# Nanobody substitutions against a Hadarchaeum SHSP domain

The target is an SHSP (small heat shock protein) domain-containing protein from Hadarchaeum, and the sequence may cover just one domain. The site spans a surface of β-strands and nearby loops, including the N-terminal stretch. The binder is a 120-residue nanobody.

Target sequence: MVKLPMVAPEICAHYHSGQRYEIHVKLPMVKKENIELSFSKKGFCIKAPRDDVVFATCYKLELPVDTNRIKTKYYDVEGLLEIIAPLLKPVKTKRIPIE

Starting nanobody: QVQLQESGGGLVQAGGSLRLSCAASGRISSDYFRAWFRQTPGKEREFVAAIYIDFDFPLYADSVKGRLTISRGNAKNTVSLQMNVLKPDDTAVYYCAAIKDFSISEDDYWGQGTQVTVSS

In silico complex, binder last:
Amino acid sequence: MVKLPMVAPEICAHYHSGQRYEIHVKLPMVKKENIELSFSKKGFCIKAPRDDVVFATCYKLELPVDTNRIKTKYYDVEGLLEIIAPLLKPVKTKRIPIE
Amino acid sequence: QVQLQESGGGLVQAGGSLRLSCAASGRISSDYFRAWFRQTPGKEREFVAAIYIDFDFPLYADSVKGRLTISRGNAKNTVSLQMNVLKPDDTAVYYCAAIKDFSISEDDYWGQGTQVTVSS
């Protein structure tokens, strides 16, 4: 039997105001129930089988996250996994006026 | 610059167990998976298992899931493949590797392979 190849999915991560990461993982035509997602404070690993390929990779985050407050949503039509990962220790910022 | 060396191959009866080990001669970047592939004559190498050591995140081919376990070895820079309930179809040369993704790359490291033979 021919073994399915594994490929790295496209990932975009956005860092929001010292508070959280917003991460998008492109998983076209993957069924939600087939997504395996595992987080640590330092990042995540994902495995998402599809009929012809298996998406798999690990992604390191520069700042530690709170694994107890991670939220996910999968958009089936777009094949897009949205992950919201709050920082473990949020960075405080201050708006500096331009004078 | 890094060399990988497999050990623990041999002959085993069907239903038996075998433990493979893979040692690295130097430091491997933390963005590499440590992996096992296998190959029978006349066929392409097929993926068996991989682990991303920093997250202790194992990945398995469907054909071996539940029977084979990849883990960190006890020695520094080692990984192990515990092989249980072996079948004749598991007979192959087993290669350890360090890979960045699941495509073949010039940046990947490969061992020389160890033979596993499962008699019926």
């Amino acid at each position: 039997m021919v073994k399915l190849p594994m490929v790295a999915p496209e990932i975009c991560a956005h860092y929001h105001s010292g508070q959280r990461y917003e991460i998008h993982v492109k998983l076209p035509m993957v069924k939600k129930e087939n997504i395996e997602l595992s987080f640590s404070k330092k990042g995540f690993c994902i495995k998402a089988p599809r009929d012809d390929v298996v998406f798999a990779t690990c992604y390191k985050l520069e700042l530690p996250v709170d694994t107890n407050r991670i939220k996910t949503k999968y958009y089936d039509v777009e094949g897009l996994l949205e992950i919201i990962a709050p920082l473990l220790k949020p960075v405080k910022t201050k708006r500096i006026p331009i004078e | 610059q890094v060399q990988l060396q497999e050990s623990g191959g041999g002959l085993v009866q069907a239903g038996g167990s075998l433990r493979l080990s893979c040692a690295a001669s130097g430091r491997i970047s933390s963005d590499y998976f440590r992996a096992w592939f296998r190959q029978t004559p006349g066929k392409e190498r097929e993926f068996v298992a991989a682990i991303y050591i920093d997250f202790d995140f194992p990945l398995y081919a469907d054909s071996v899931k539940g029977r084979l376990t990849i883990s960190r070895g006890n020695a520094k820079n080692t990984v192990s493949l515990q092989m249980n309930v072996l079948k004749p179809d598991d007979t192959a040369v087993y290669y350890c590797a360090a890979i960045k993704d699941f495509s073949i790359s010039e940046d990947d490291y490969w061992g020389q392979g160890t033979q596993v033979t499962v008699s019926s």

Numbering is sequential along each chain rather than by an antibody scheme. All structures and binding effects here are computed, not measured.

In the starting design, the nanobody's CDR2 lies against the strands, where its Asp54 forms a salt bridge with target Lys60. CDR1, CDR3 and the framework add further contacts. Substitutions are always in the nanobody, and each variant is compared with the current lead, initially the starting design.

## Phe33→Tyr and Phe102→Leu

Predicted affinity for the Phe33→Tyr, Phe102→Leu variant goes down. In the lead, Phe33 of CDR1 rests on target Thr57 and Cys58, and Phe102 of CDR3 on target Met6 and Ala56. One ring gains a hydroxyl and the other becomes aliphatic. The variant has no reliable pose, and neither change can be blamed alone.

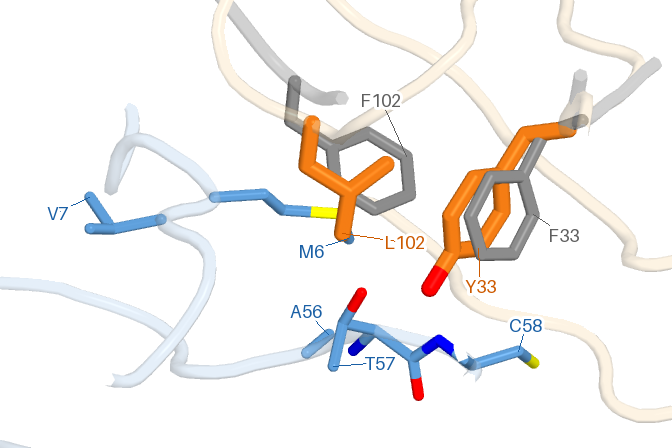
Phe33→Tyr and Phe102→Leu near target Met6, Ala56, Thr57 and Cys58, with old side chains gray, new ones orange and target residues blue. In every panel, a dashed line is a polar contact in that particular model; the text follows the consensus of the predictions, so the two can differ.

## Phe55→Asn

Against the current lead, Phe55→Asn is predicted to bind worse. This CDR2 ring covers target Lys42, Gly43, Phe44, Cys45 and Cys58. The variant cannot be placed confidently, but a small polar amide is plausibly a poor replacement for so much nonpolar surface.

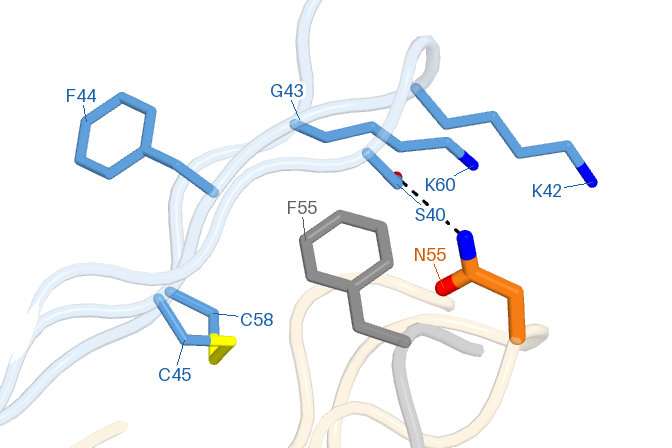
Phe55→Asn beside target Lys42 to Cys45 and Cys58.

## Phe102→Val and Ser103→Tyr

Phe102→Val with Ser103→Tyr diminishes predicted affinity. Valine shortens the side chain that meets target Met6 and Ala56, while tyrosine enlarges a CDR3 neighbor that had no stable contact. With the pose uncertain, lost packing is only a possible cause.

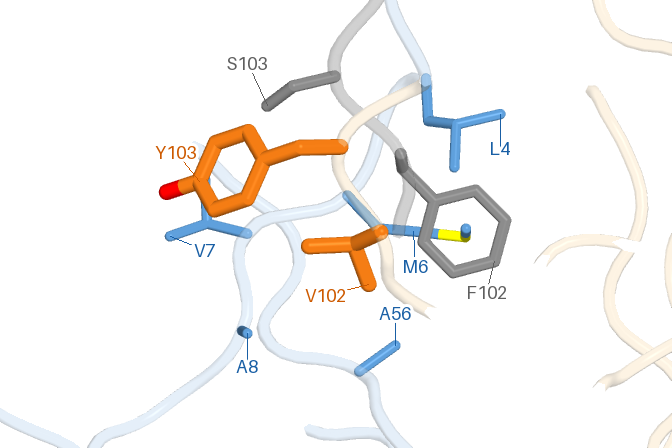
Phe102→Val and Ser103→Tyr near target Met6, Val7, Ala8 and Ala56.

## Phe55→Ile, Phe102→Leu and Ser103→Asp

For Phe55→Ile, Phe102→Leu and Ser103→Asp together, the computed verdict is a loss. Two contacting rings become aliphatic, and CDR3 gains a negative charge. No dependable pose emerges to show which matters.

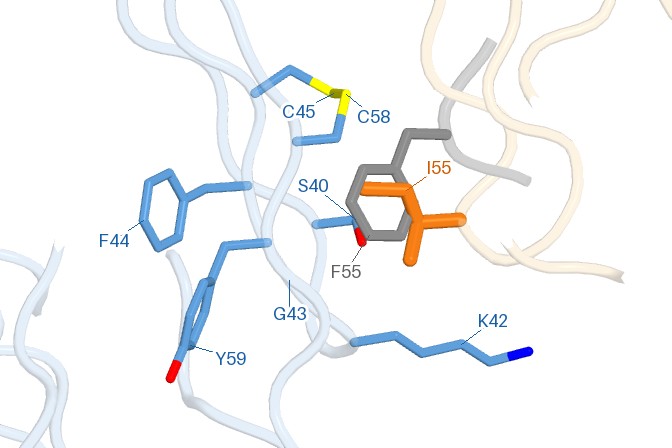
Phe55→Ile beside target Lys42 to Cys45 and Cys58.

## Ser103→Asn and Asp107→Tyr

Relative to the current lead, Ser103→Asn with Asp107→Tyr is predicted to bind far better. Neither CDR3 position had a stable contact before. Asn103 now lies against target Ala8 and hydrogen-bonds to its backbone, which its longer amide side chain may reach more easily than serine can. Tyr107 finds no lasting partner.

Elsewhere, the binder's Phe102 adds target Val7, and its Asp54 packs against target Lys60, while its Ser30 loses a hydrogen bond to that lysine. Asn103 offers the more visible explanation, but the two substitutions are not separated. Both are carried forward in the new lead.

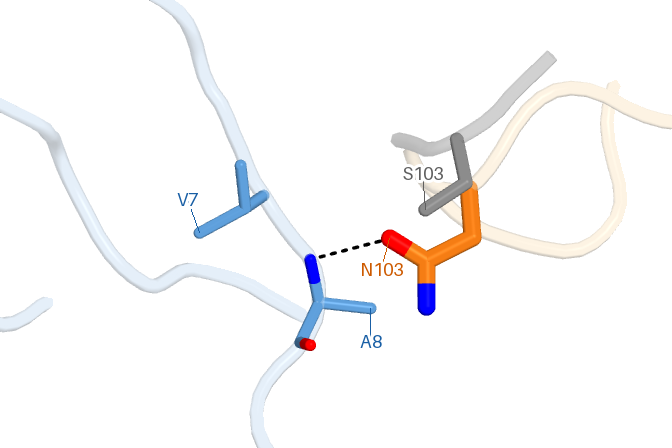
Ser103→Asn near target Val7 and Ala8, with the earlier binder overlaid on the variant's pose.

## Leu59→Val

With Leu59→Val in place, predicted binding falls. Leu59 in CDR2 leans on target Lys47, whereas the shorter valine only grazes Lys47 and Met6. Binder Ser30 regains its hydrogen bond to target Lys60, apparently too little to offset the looser fit in this background.

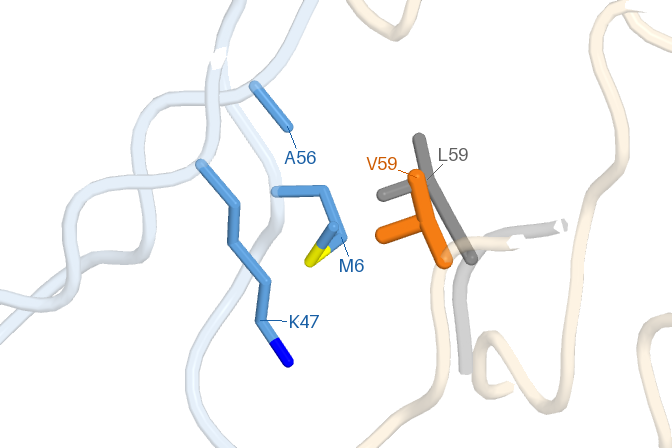
Leu59→Val beside target Met6, Lys47 and Ala56.

## Phe55→Val, Phe57→Gln and Asp101→Glu

Predicted affinity goes down for the Phe55→Val, Phe57→Gln, Asp101→Glu variant. Val55 makes a backbone hydrogen bond to target Ser40 and reaches Lys60, but gives up Lys42 and both cysteines. Phe57 in CDR2 lay on target Ser38 and Cys45; glutamine keeps both and hydrogen-bonds to Ser38.

In CDR3, Glu101 loses aspartate's contact with target Ala8, and Asn103 loses its hydrogen bond there. The new polar contacts seem not to repay the loss of two rings and a weaker CDR3 hold.

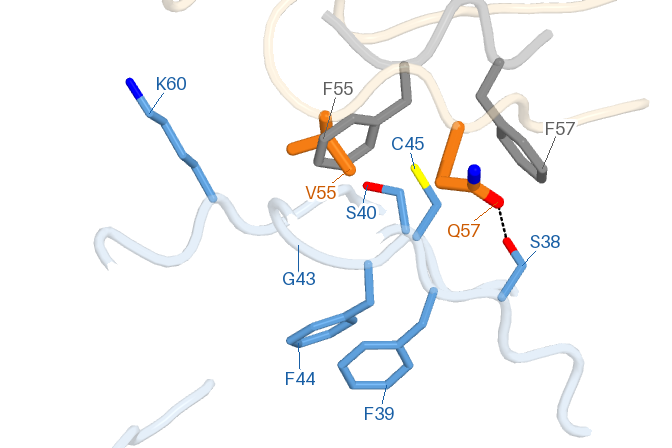
Phe55→Val and Phe57→Gln near target Ser38, Ser40, Phe44 and Cys45.

## Leu59→Trp

Compared with the current lead, Leu59→Trp comes out far worse in prediction. The indole reaches beyond target Lys47 to Met6, Cys45, Ile46 and Ala56, while binder Phe102 loses target Val7. Touching more residues need not mean fitting better: this ring may crowd the interface.

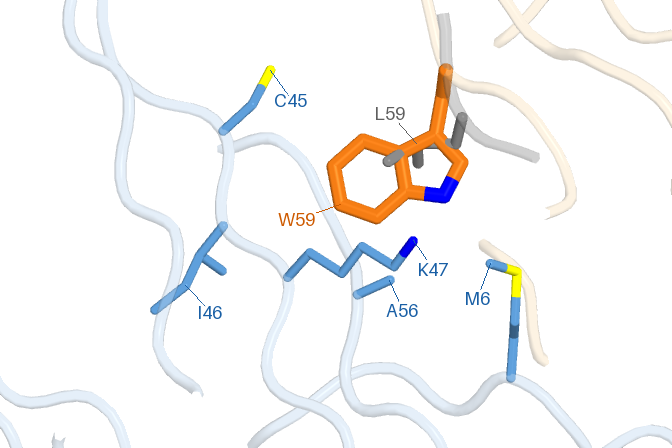
Leu59→Trp among target Met6, Cys45, Ile46, Lys47 and Ala56.

## Phe33→Trp, Phe55→Val and Leu59→Phe

Phe33→Trp, Phe55→Val and Leu59→Phe together leave predicted affinity greatly diminished. They add bulk at the positions facing target Thr57 and Lys47 and remove the ring over target Gly43 to Cys45. The pose is unreliable, so crowding and lost coverage are both conjecture.

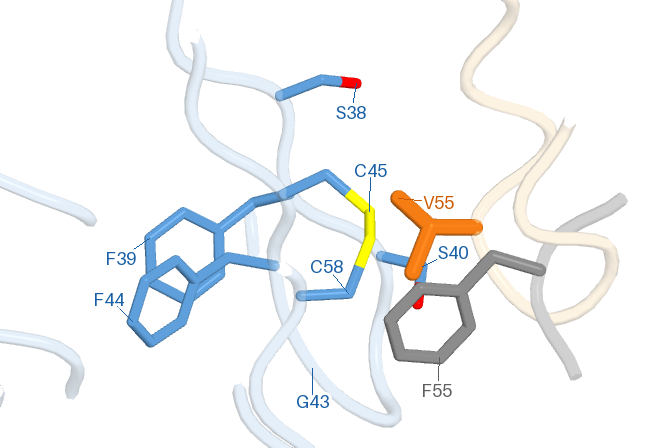
Phe55→Val near target Ser40, Gly43, Phe44 and Cys45.

## Asp54→Arg, Phe102→Ile and Asn103→Tyr

The computed verdict on Asp54→Arg, Phe102→Ile and Asn103→Tyr is a large loss. The nanobody adopts a different pose. Arg54 reverses the charge that paired with target Lys60 and merely brushes target Ser38. Ile102 holds no stable contact, and Tyr103 sits on target Lys42 and Lys60 instead of Ala8. Removing several anchors at once probably explains the shift.

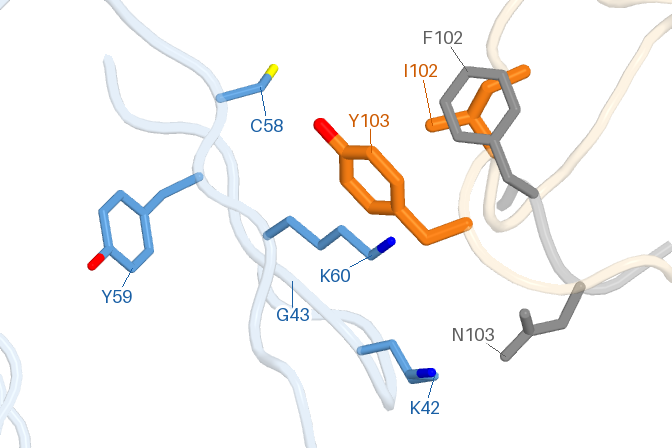
Phe102→Ile and Asn103→Tyr near target Lys42 and Lys60, with the earlier binder overlaid on the variant's pose.

## Leu59→Val and Ile104→Pro

Relative to the current lead, Leu59→Val with Ile104→Pro is expected to bind far worse. Valine alone was already unfavorable in this background. Ile104 has no stable target contact, but proline restricts the backbone and could distort CDR3 beside Asn103. There is no trustworthy pose to confirm this.

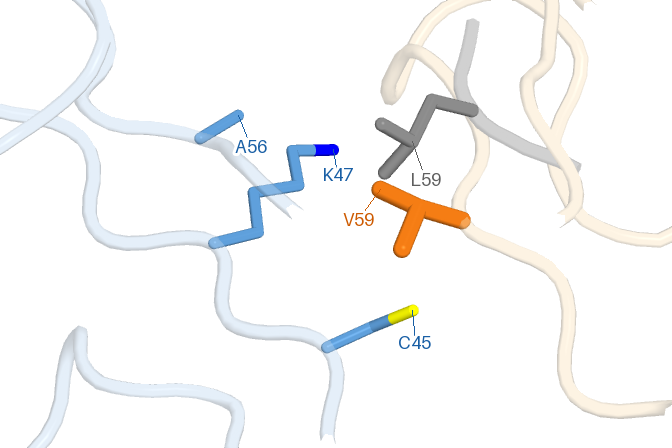
Leu59→Val near target Cys45, Lys47 and Ala56.

## Asn103→Arg

With Asn103→Arg in place, modelled binding falls. Asparagine's packing and hydrogen bond at target Ala8 disappear, and arginine finds no lasting replacement. This single substitution supports the idea that the compact amide contributes to the interface.

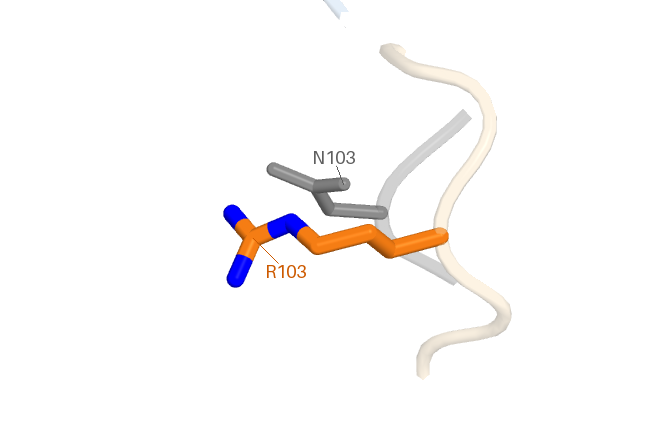
Asn103→Arg, with the earlier binder overlaid on the variant's pose and no target residue near enough to draw.

## Tyr52→Trp, Phe102→Thr and Asn103→Ser

Predicted affinity for the Tyr52→Trp, Phe102→Thr, Asn103→Ser variant drops sharply. Tryptophan enlarges the CDR2 ring resting on target Cys58, while the other two changes shrink the side chains holding target Met6 to Ala8. A weakened CDR3 is plausible, though the variant cannot be positioned with confidence.

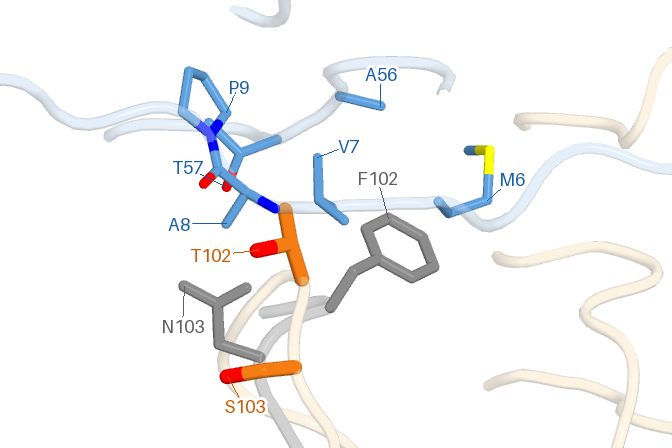
Phe102→Thr and Asn103→Ser near target Met6, Val7 and Ala8, with the variant overlaid on the earlier design's pose.

## Phe33→Tyr, Phe57→Met and Phe102→Met

Set against the current lead, Phe33→Tyr with Phe57→Met and Phe102→Met is predicted to be far worse. Tyr33 keeps its packing and adds hydrogen bonds to target Thr57 and the Cys58 backbone. Met57 spreads from target Ser38 and Cys45 onto Phe39, Ser40 and Phe44, and Met102 retains phenylalanine's partners.

These local contacts do not explain the result. Changes elsewhere may: binder Phe55 loses both target cysteines, and binder Asp62 approaches the like-charged target Glu36, although binder Lys65 gains a salt bridge to it.

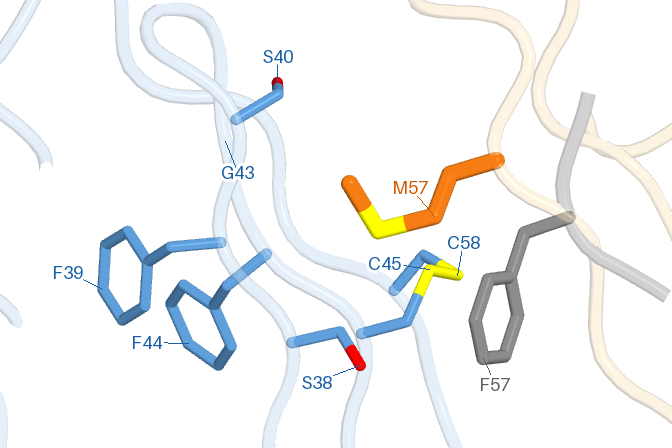
Phe57→Met near target Ser38, Phe39, Ser40, Phe44 and Cys45.

## Phe33→Met, Tyr52→Arg and Asn103→Ser

Phe33→Met, Tyr52→Arg and Asn103→Ser greatly diminish predicted affinity. Two rings that meet target Cys58 become flexible chains, one positively charged near target Lys60, and the amide that bonds to target Ala8 is gone. Without a credible pose, their effects cannot be untangled.

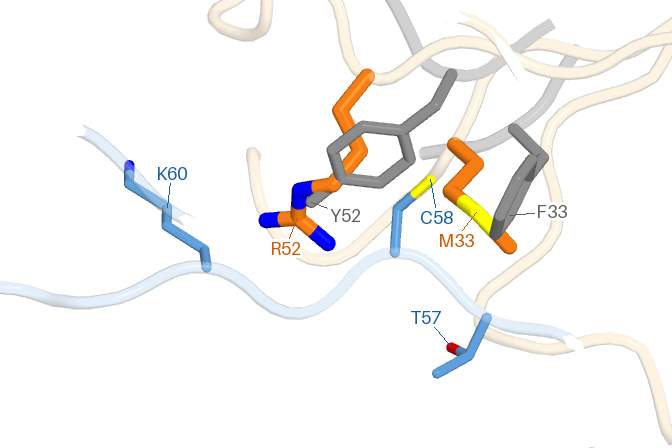
Tyr52→Arg and Phe33→Met near target Thr57, Cys58 and Lys60.

## Phe57→Trp, Ile99→Met and Glu106→Asp

For Phe57→Trp, Ile99→Met and Glu106→Asp, the computed verdict is a gain. Trp57 leaves target Ser38, keeps Cys45 and extends over Ile46, Lys47 and Cys58, a largely nonpolar surface that should suit an indole. Binder Leu59 picks up target Met6, while binder Phe102 loses target Val7.

CDR3 positions 99 and 106 have no stable target contact before or after. Tryptophan is thus the likeliest contributor, though it is not tested alone. All three substitutions enter the current lead.

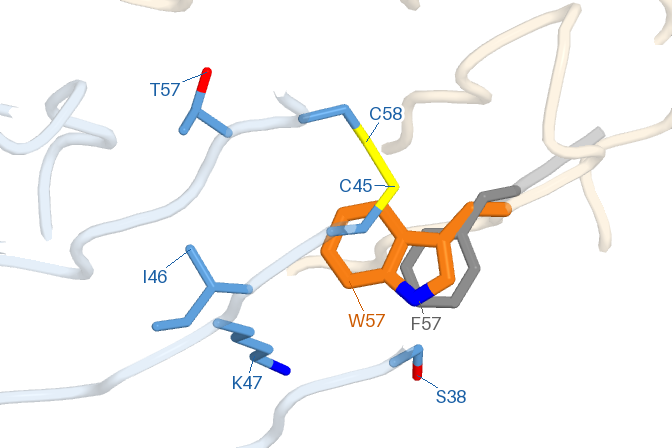
Phe57→Trp near target Cys45, Ile46, Lys47 and Cys58.

## Leu59→Val in the Trp57 background

Relative to the current lead, Leu59→Val is predicted to bind better. Valine and leucine both contact target Met6 and Lys47, so the contacts alone do not explain the gain. The same substitution was unfavorable beside Phe57. Perhaps, with Trp57 now also reaching target Lys47, a smaller neighbor fits more comfortably. Val59 is carried forward.

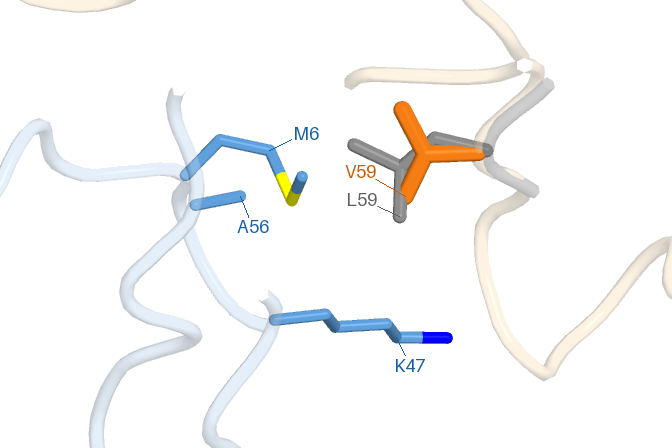
Leu59→Val beside target Met6, Lys47 and Ala56.

## Trp57→Gly and Val59→Trp

With Trp57→Gly and Val59→Trp in place, predicted binding falls steeply. Glycine strips away the side chain covering target Cys45 to Lys47, and the indole moves to a position where it has already fared poorly. The pose is uncertain, but bulk at these two positions does not appear interchangeable.

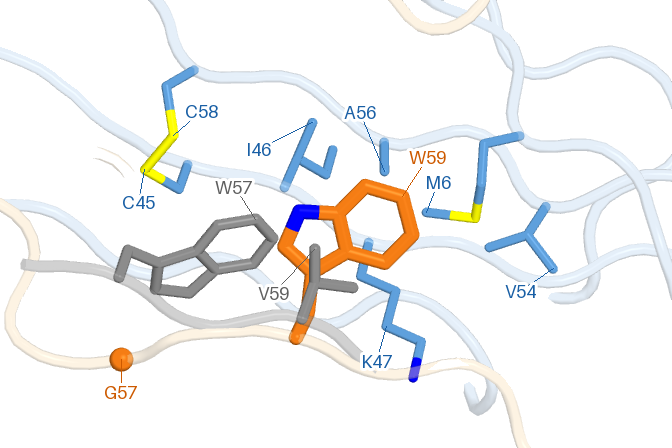
Val59→Trp and Trp57→Gly near target Met6, Cys45 and Lys47, with the variant overlaid on the earlier design's pose.

## Asp54→Tyr, Phe55→Thr and Trp57→Val

Predicted affinity for the Asp54→Tyr, Phe55→Thr, Trp57→Val variant goes far down. It removes the charge paired with target Lys60 and both rings that share target Cys45 and Cys58. No convincing pose results, consistent with CDR2 losing much of its hold.

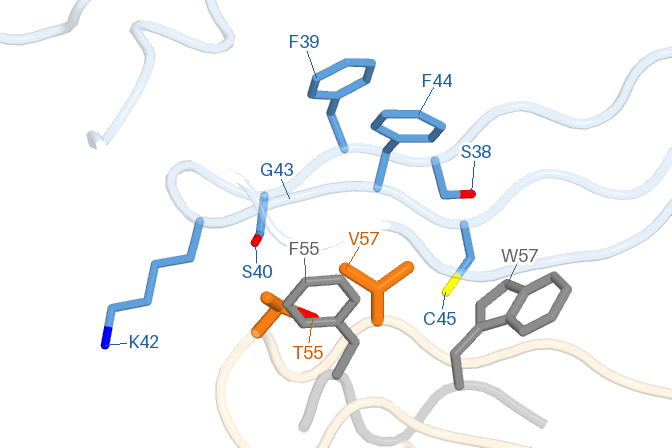
Phe55→Thr and Trp57→Val near target Ser40, Phe44 and Cys45.

## The final design and what the target favors

The best design overall carries Phe57→Trp, Leu59→Val, Ile99→Met, Ser103→Asn, Glu106→Asp and Asp107→Tyr. It has a confidently modelled interface and is predicted to bind far better than the start.

Final nanobody: QVQLQESGGGLVQAGGSLRLSCAASGRISSDYFRAWFRQTPGKEREFVAAIYIDFDWPVYADSVKGRLTISRGNAKNTVSLQMNVLKPDDTAVYYCAAMKDFNISDYDYWGQGTQVTVSS

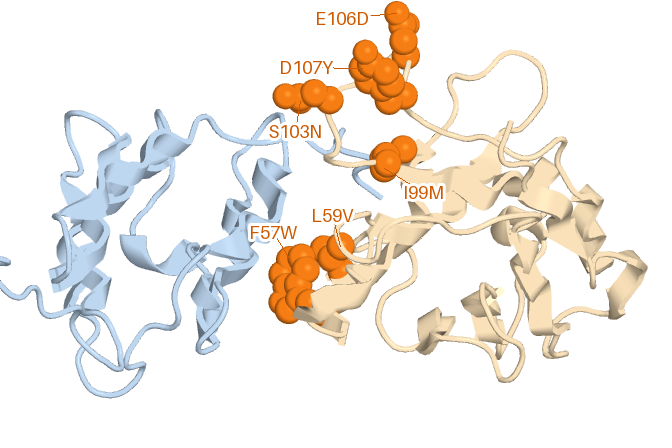
The whole final complex, with the target pale blue, the binder pale orange and side chains that differ from the start as orange spheres.

On the strands, the predictions favor an aromatic cluster around target Cys45 and Cys58, made of the binder's Phe33, Tyr52, Phe55 and Trp57, with the acidic Asp54 facing target Lys60. Binder position 59 suits a modest aliphatic side chain: leucine beside Phe57, valine in the Trp57 background.

Along the target's N-terminal stretch, they favor binder Phe102 against Met6 and the compact amide of Asn103 at the Ala8 backbone. Framework Glu46 and Phe47 add a salt bridge to target Lys3 and packing on target Met6. Binder Met99, Asp106 and Tyr107 have no demonstrated role of their own.

The clearest things to avoid, each predicted to hurt on its own, are asparagine at binder position 55, tryptophan at 59 and arginine at 103. Replacing Phe33, Tyr52, Asp54 or Phe102 also always fares worse, but only in combinations, so the case for keeping each is less direct.